Side-chain replacements in a minibinder against a DUF306 domain-containing protein

The binder covers a stretch of β-strands and their adjoining loops on a DUF306 domain-containing protein from Hyphomicrobiales. This surface mixes small and hydrophobic side chains with a tyrosine, several arginines and backbone groups open to hydrogen bonding. All structures and binding outcomes here are computed predictions, and none has been measured.

Target sequence: MIRRLGYAVILAAMAAPMLMPSDALAQRRQQMPSREELGTSQSAPIQQQEKNFPLGASWTAVSLNGKPIADRRATLQVDGNLRGTGFGGCNTFSAAAYPLRAQGFAVGPLALTKRTCDKGLSEFERSFLTALRATQKWDLVEGKLVLRGGAGELRFDRAL

The 83-residue starting binder: QPTEILIRSAKLKNGKYVVVLLNKDSGDLQIFIYPASEEGRKEVLEFFRRVYDNLPQPGYRFKKFSSKKDIELFEKIIKKLNQ

In silico complex, binder last:
């Protein structure tokens, strides 16, 4: 709640190239060599070559880095606002969770509740959230959601 | 028409970094605050790089805060965060 309800203040005019990216955003859009891409984008349906992320579905984690998750519960849902929410084993979390072209996936910083749990559960949660936060690609494999990135692989079964 | 997600960042007076996201269709507003550190700075830049260098999946479009109304909203948010 608190982490989602930001409130006004200034610095849009700071124009820091790294964090005030009006020029950077414009420059990135200028990288569109899109006259040929507009022609090619009319040619083949991209959806036949790429899957769409299943927004609104709820997912229960079943493995982390190939190791089954047997005695822990961790979950993820990404809604139509591209808000990711779930349970990490000890705390609930939220983040921006953005499905991208080519089945990319970008996760913003996590916001968590502040429960304290035993060491084993806290270590599991840290591993789960680290893998989630580092996700770069997603896939659907036999109905399972697969997230892969620099900190490992997560597999989920659809909940409900 | 794709759902438009407006995204913009700022550096606050206290050195923290903030990213503001607005879903133009639903009105959902998300605000993320990062620590006043090099790691916080790198995390914001990396998030923007991944989001902005890649188009969203179909049904969505990333945009900047560009209309007068949207810029005024962003500026009010930043002003409040700097108090």
């Amino acid at each position: 709640m608190i982490r989602r309800l930001g409130y006004a203040v200034i610095l849009a005019a700071m124009a820091a190239p790294m964090l005030m990216p009006s020029d950077a955003l414009a420059q990135r859009r200028q990288q569109m060599p899109s006259r040929e891409e507009l022609g090619t984008s009319q040619s083949a349906p991209i959806q036949q070559q790429e899957k769409n992320f299943p927004l609104g579905a709820s997912w229960t984690a079943v493995s982390l880095n190939g190791k089954p998750i047997a005695d822990r519960r961790a979950t993820l849902q990404v809604d139509g606002n591209l808000r990711g929410t779930g349970f990490g084993g000890c705390n609930t979390f939220s983040a921006a969770a953005y499905p991208l072209r080519a089945q990319g996936f970008a996760v913003g910083p996590l916001a968590l509740t502040k429960r304290t749990c035993d060491k084993g559960l806290s270590e599991f949660e840290r591993s789960f959230l680290t893998a989630l936060r580092a996700t770069q690609k997603w896939d659907l494999v036999e109905g399972k959601l697969v997230l892969r990135g620099g900190a490992g692989e997560l597999r989920f079964d659809r909940a409900l | 028409q794709p759902t438009e997600i407006l995204i913009r960042s700022a550096k606050l007076k206290n050195g923290k970094y903030v990213v503001v996201l607005l879903n133009k269709d639903s009105g959902d507003l998300q605000i993320f605050i990062y620590p006043a550190s090099e790691e916080g700075r790198k995390e914001v830049l990396e998030f923007f790089r991944r989001v902005y260098d890649n188009l969203p999946q179909p049904g969505y479009r990333f945009k900047k805060f560009s209309s007068k109304k949207d810029i005024e909203l962003f500026e009010k948010i930043i002003k409040k965060l700097n108090q």

Each mutant is built on the best design so far and compared with it, beginning with the starting binder.

The R41Y/Y52L/K79L mutant is predicted to keep the strength of the starting interaction. In the binder's first helix, Y41 grazes target M18, L19 and P21, where arginine had no stable partner, while L52 gives up the tyrosine's faint contact with target A26. Position 79, in the second helix, stays out of the interface. Only marginal contacts are traded, and the replacements are not kept.

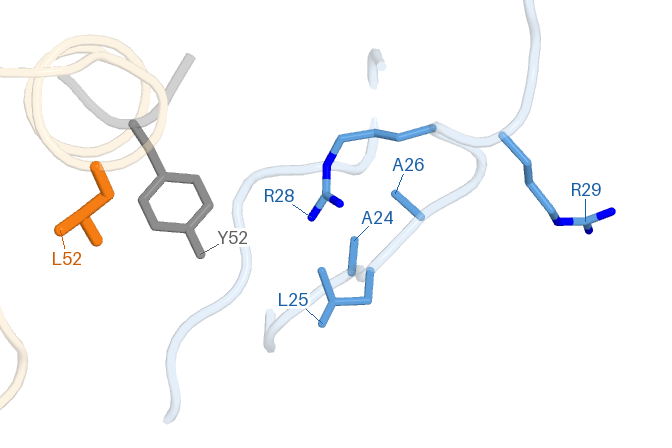
Y52L, with the old side chain in gray, the new one in orange, and target A24, L25, A26, R28 and R29 in blue. In every panel, a dashed line is a polar contact in that particular model; a bond that most other predictions lack is treated as absent in the text.

E43W leaves predicted binding about where it was. The glutamate, in the first helix, forms a salt bridge with target R133. Tryptophan instead lies against target V107, G108, P109 and R133, with the binder in a different pose. The added packing may make up for the lost charge pair, but E43 stays.

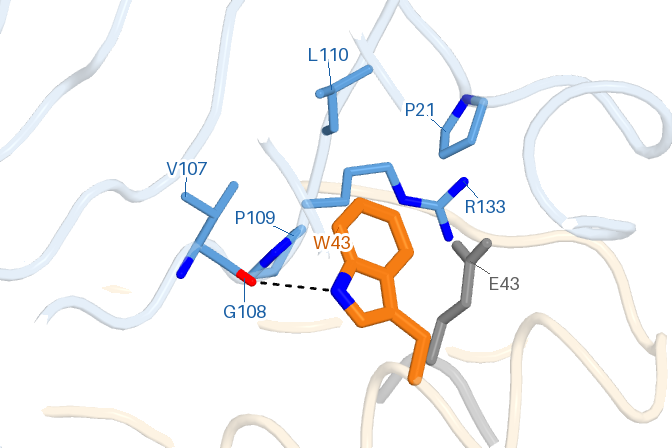
E43W near target V107, G108, P109 and R133, with the old binder laid onto the new pose.

For the F74L mutant, computed affinity holds steady. Neither phenylalanine nor leucine makes a lasting contact with the target from this spot in the second helix, which probably explains the indifference. The binder keeps F74.

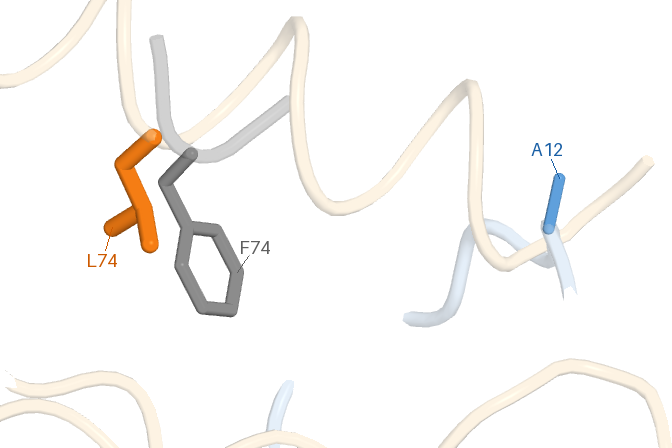
F74L, shown with target A12.

Adding L21I/Y34F/V44A is expected to make no real difference to binding. On the binder's second strand, isoleucine rests on target Y98 as leucine did, and on the third, phenylalanine keeps the tyrosine's contact with target P109. Position 44, in the first helix, has no regular partner either way. These conservative replacements seem to preserve the packing, and the mutant is set aside.

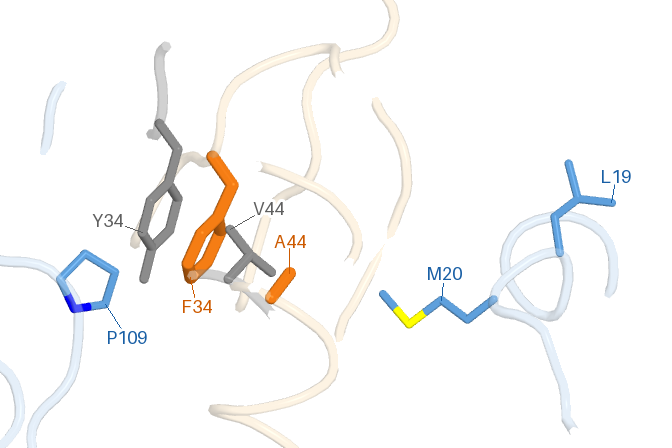
Y34F and V44A, with target L19, M20 and P109.

When K13L is modeled, the stability of the complex is essentially unaffected. It removes a positive charge from a binder loop, but neither side chain engages the target. The starting binder remains the best design so far.

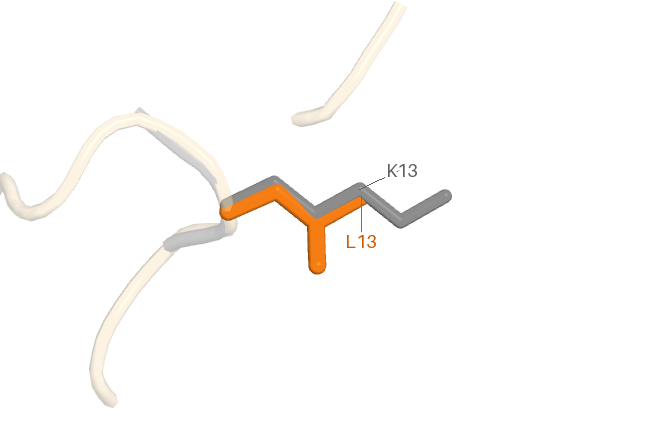
K13L, with the old binder laid onto the new pose and no target residue near enough to draw.

The F32N mutant gains predicted strength over the starting binder. The phenylalanine, on the third strand, sits against target A95 and A96, whereas the smaller, polar asparagine only brushes A96. Less contact does not by itself explain a gain. The binder shifts, so one possibility is that the bulky ring kept neighboring residues from settling onto the target. F32N is carried forward.

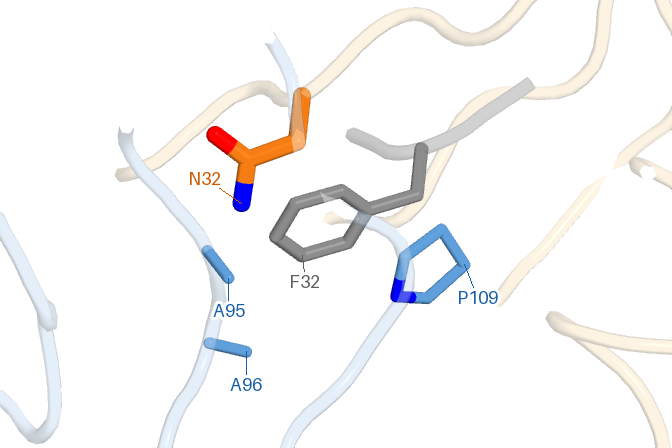
F32N beside target A95, A96 and P109.

N54E/L55Q/F62V pushes predicted binding sharply upward. At the end of the first helix, E54 lies against target L100 as asparagine did. In the following loop, binder Q55 keeps the leucine's packing and main-chain hydrogen bond with target R101, and on the fourth strand V62 still meets target Y98. The pose shifts, and binder Y60 gains packing against target G80.

Since the replaced residues keep their partners, the reason is uncertain. An acid and an amide may suit the neighborhood of positively charged R101, and valine may ease crowding at Y98, but no single replacement can be credited. All three join F32N in the best design so far.

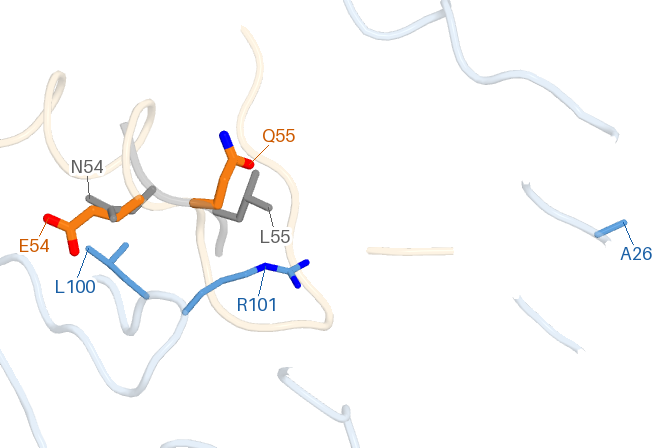
L55Q and N54E, with target A26, L100 and R101.

For the E43I mutant, predicted affinity declines steeply. In the best design so far, E43 lies against target P109 and R133 and pairs with the arginine's charge. With isoleucine, the binder cannot be placed reliably, so there are no new contacts to read. Tryptophan was tolerated here in the starting binder, which suggests that isoleucine loses the salt bridge without offering enough surface in return. E43 is retained.

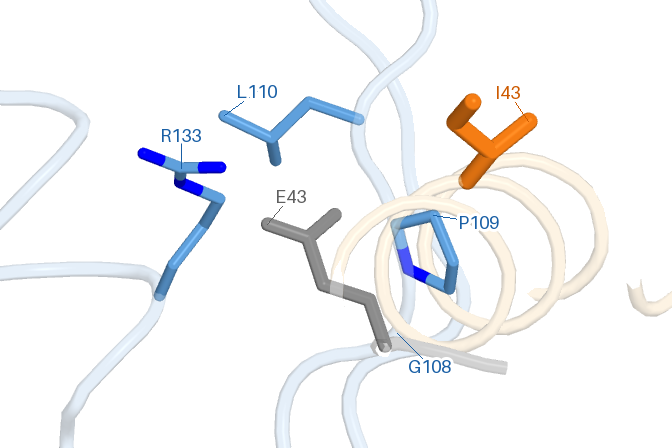
E43I laid onto the earlier design's pose, with target G108, P109, L110 and R133.

Adding I5D is expected to make binding weaker. The isoleucine, on the first strand, makes a hydrophobic contact with target L82. Aspartate forms a salt bridge with target R83 and both touches and hydrogen-bonds to target Y98. Meanwhile, binder L21 comes away from Y98 and binder Y60 stops packing against target G80. The new polar bonds apparently do not repay the lost packing and the cost of stripping water from a carboxylate, and I5 stays.

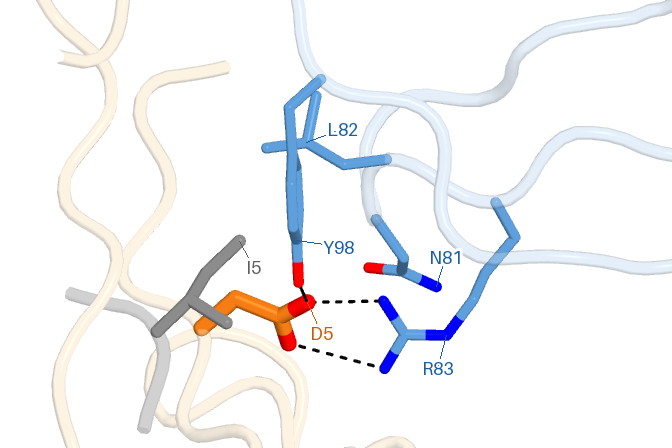
I5D among target N81, L82, R83 and Y98.

When N23M/V44L/Y60L is modeled, the complex is destabilized. On the second strand, M23 touches target N81 but loses the asparagine's hydrogen bond to it. L44 meets target P109, as valine now does. Binder Y60 lies against target L55, G80 and L82 and hydrogen-bonds to the G80 backbone, whereas leucine offers only packing with L82 and P99.

Elsewhere, binder P56 gains contact with target Y98 while L21 loses it, and binder S26 and D28 lose their contacts with N81. The weakened grip on the target's G80–N81 loop is a plausible cause, though the replacements cannot be separated. None is kept.

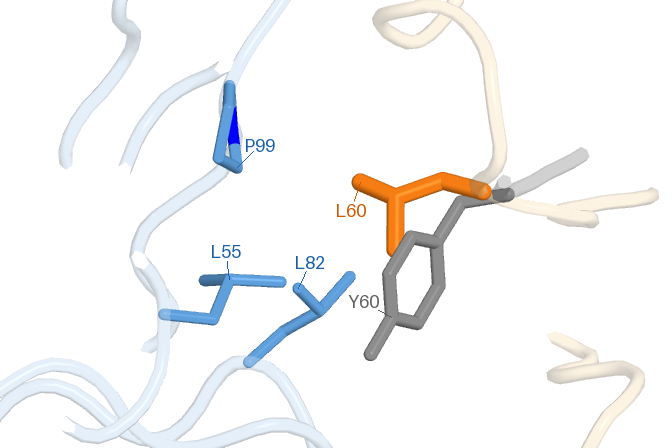
Y60L with target L55, L82 and P99, the old binder laid onto the new pose.

The Y60T mutant loses predicted strength against the best design so far. Threonine has a hydroxyl too, but appears too short to reach the target G80 backbone, and only a faint contact with target L82 remains of the ring's packing. A new hydrogen bond from binder D28 to target N81 does not seem to compensate. The tyrosine stays.

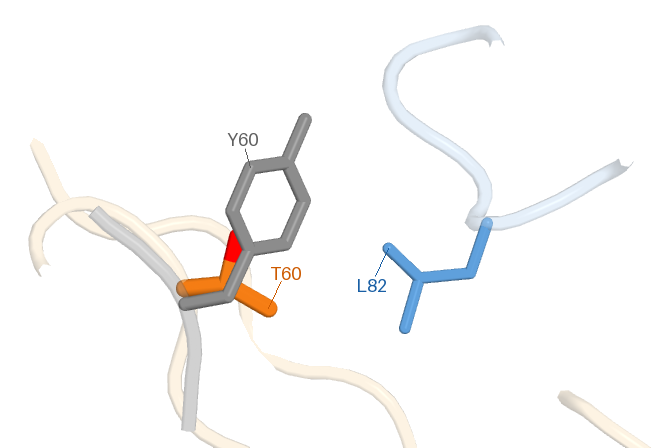
Y60T beside target L82, with the old binder laid onto the new pose.

E54W pushes computed binding far downward. Glutamate rests against target L100, but tryptophan only skims L100 and R101, and the binder adopts a different pose. Both asparagine and glutamate make the L100 contact, so the indole may simply be too large for this spot, and the lost charge could also matter. E54 is kept.

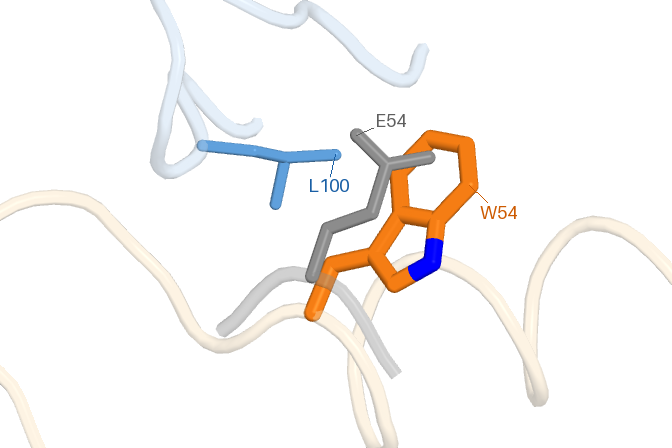
E54W near target L100, with the old binder laid onto the new pose.

For the L21P/S26D/E72K mutant, predicted affinity falls a long way. Proline retains little of the leucine's contact with target Y98, and D26, in a loop, loses the serine's hydrogen bond to target N81. Position 72, in the second helix, has no stable partner before or after. Binder D28, R50 and V62 also lose contacts with target N81, T135 and Y98, respectively. Proline lacks the backbone NH used in strand pairing, making it a likely suspect, although it is not tested alone. The mutant is dropped.

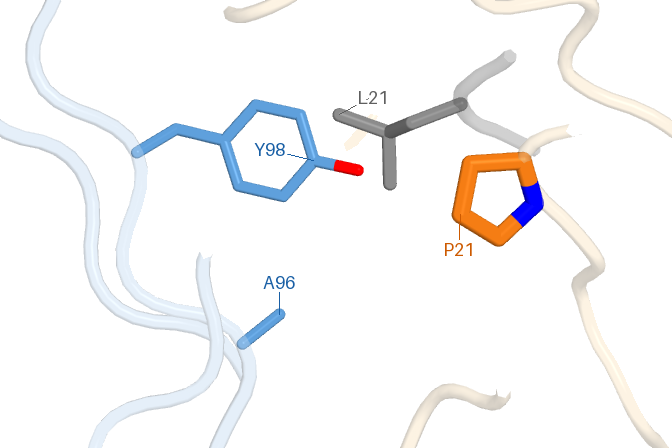
L21P with target A96 and Y98.

Adding V51F is expected to make binding much weaker. Both side chains reach target Y98 from the first helix. With the larger ring, however, binder F47 loses target A106 and V107, and binder R50 loses its hydrogen bond to the target T135 backbone. Phenylalanine probably wedges the helix away from the target's strands, and V51 stays.

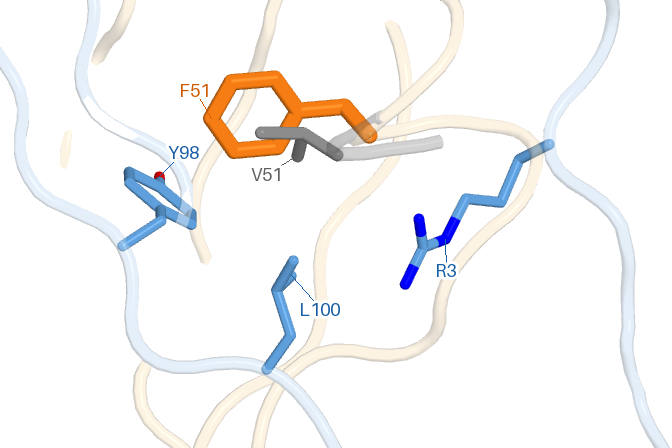
V51F with target R3, Y98 and L100.

When Y34L/F47I/P56F is modeled, the complex is strongly destabilized. In the best design so far, Y34 lies on target P109 and hydrogen-bonds to its backbone, F47 spreads across target A96, Y98, A106, V107 and G108, and the loop residue P56 lightly touches target P99, L100 and R101. The mutant has no trustworthy placement. Losing two broad aromatic faces could be responsible, as could loosening the loop, and none of the three is kept.

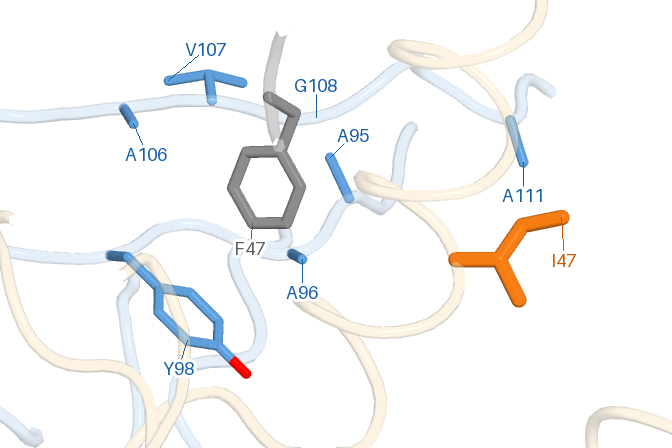
F47I laid onto the earlier design's pose, near target A96, Y98, A106, V107 and G108.

The R8G/V51I/Q57P mutant loses a great deal of predicted strength. R8, on the first strand, has no regular target partner, and V51 touches target Y98. The loop residue Q57 lies against target N52, F53 and P99, hydrogen-bonds to the F53 backbone and pairs its main chain with that of P99. The mutant's pose is too uncertain to interpret. Proline would be expected to disrupt those bonds, but glycine in a strand or extra bulk at position 51 may contribute. The set is discarded.

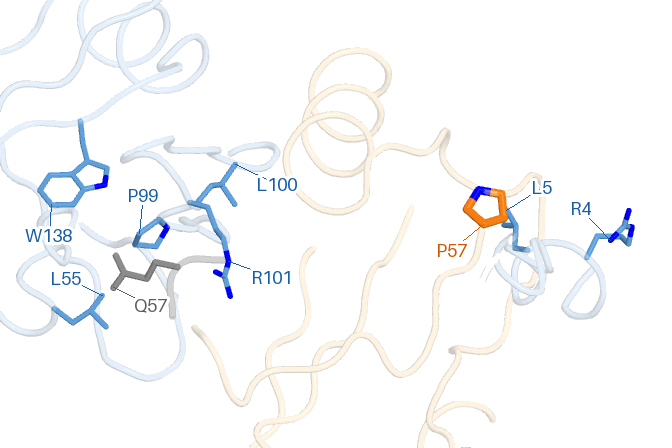
Q57P laid onto the earlier design's pose, near target L55, P99, L100, R101 and W138.

D28W sends predicted binding steeply downward. On the third strand, both aspartate and tryptophan touch target N81, but the binder takes a different pose. That shared contact does not explain the drop. A small acid may fit better beside N81 and the nearby target R83 than a large neutral ring, and D28 is retained.

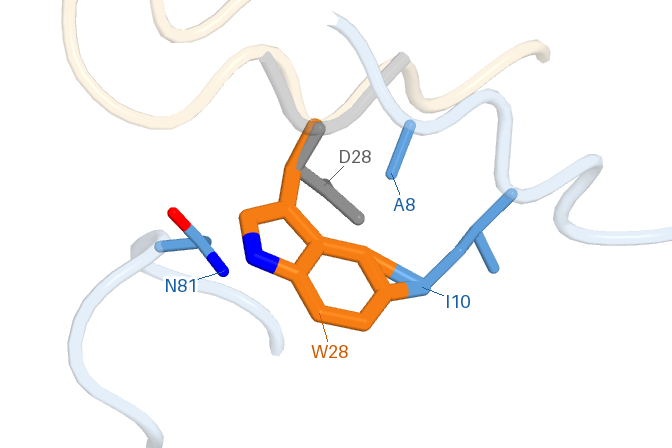
D28W with target A8, I10 and N81, the old binder laid onto the new pose.

For the V44A mutant, computed affinity improves. Alanine gives up the valine's contact with target P109, and the binder shifts. Binder I5 now meets target Y98, the L29 backbone hydrogen-bonds to target R83, and Q30 bonds to the target L82 backbone. In exchange, binder F47 leaves Y98, and R50 loses target A106 and T135. The smaller side chain may let the third strand settle closer. V44A brought no gain alongside L21I/Y34F in the starting binder, so its benefit seems to depend on context. This time it is kept.

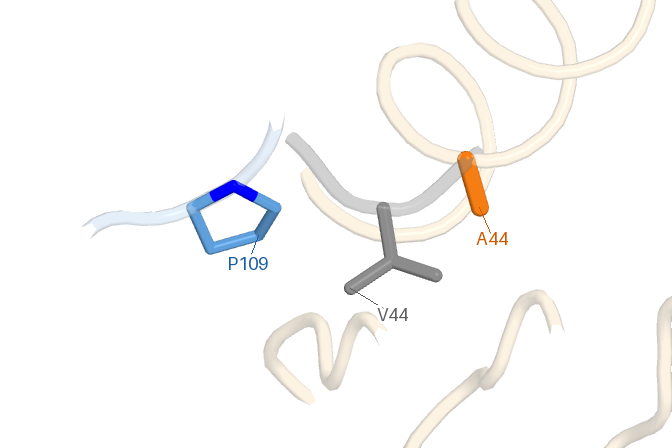
V44A beside target P109.

The best design overall is F32N/V44A/N54E/L55Q/F62V. It is predicted to bind far better than the starting binder, and its interface is modeled with confidence.

Final sequence: QPTEILIRSAKLKNGKYVVVLLNKDSGDLQINIYPASEEGRKEALEFFRRVYDEQPQPGYRVKKFSSKKDIELFEKIIKKLNQ

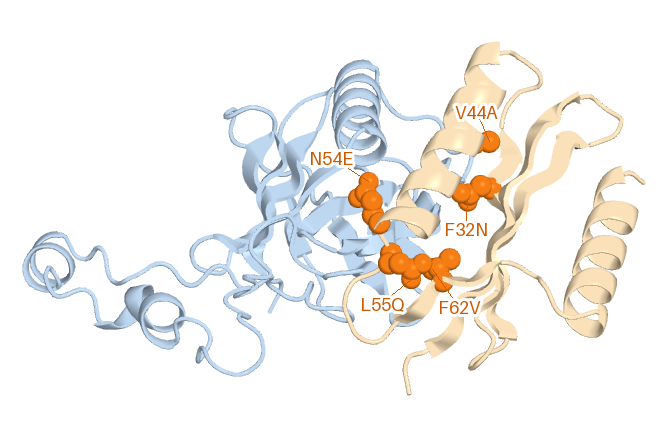
The whole final complex, with the target in pale blue, the binder in pale orange and the side chains that differ from the start as orange spheres.

The predictions favor a binder that surrounds target Y98 with modest aliphatic side chains at positions 5, 21 and 51. They favor aromatic rings at position 47, over target A96 and A106 to G108, and at position 34, against target P109, along with a tyrosine at 60 that both packs and reaches the target G80 backbone. Polar residues complete the interface: binder N23, S26, D28 and Q30 around target N81 and R83, E43 opposite target R133, and R50, Q55 and Q57 bonding to the target's backbone. Small side chains are preferred at 32 and, in this background, 44, while E54, Q55 and V62 are favored as a set.

The predictions disfavor large rings at binder positions 28, 51 and 54, aspartate at 5, isoleucine at 43 and a short side chain at 60. Proline at 21 or 57 and loss of the rings at 34 and 47 also look risky, though that evidence comes only from combined replacements.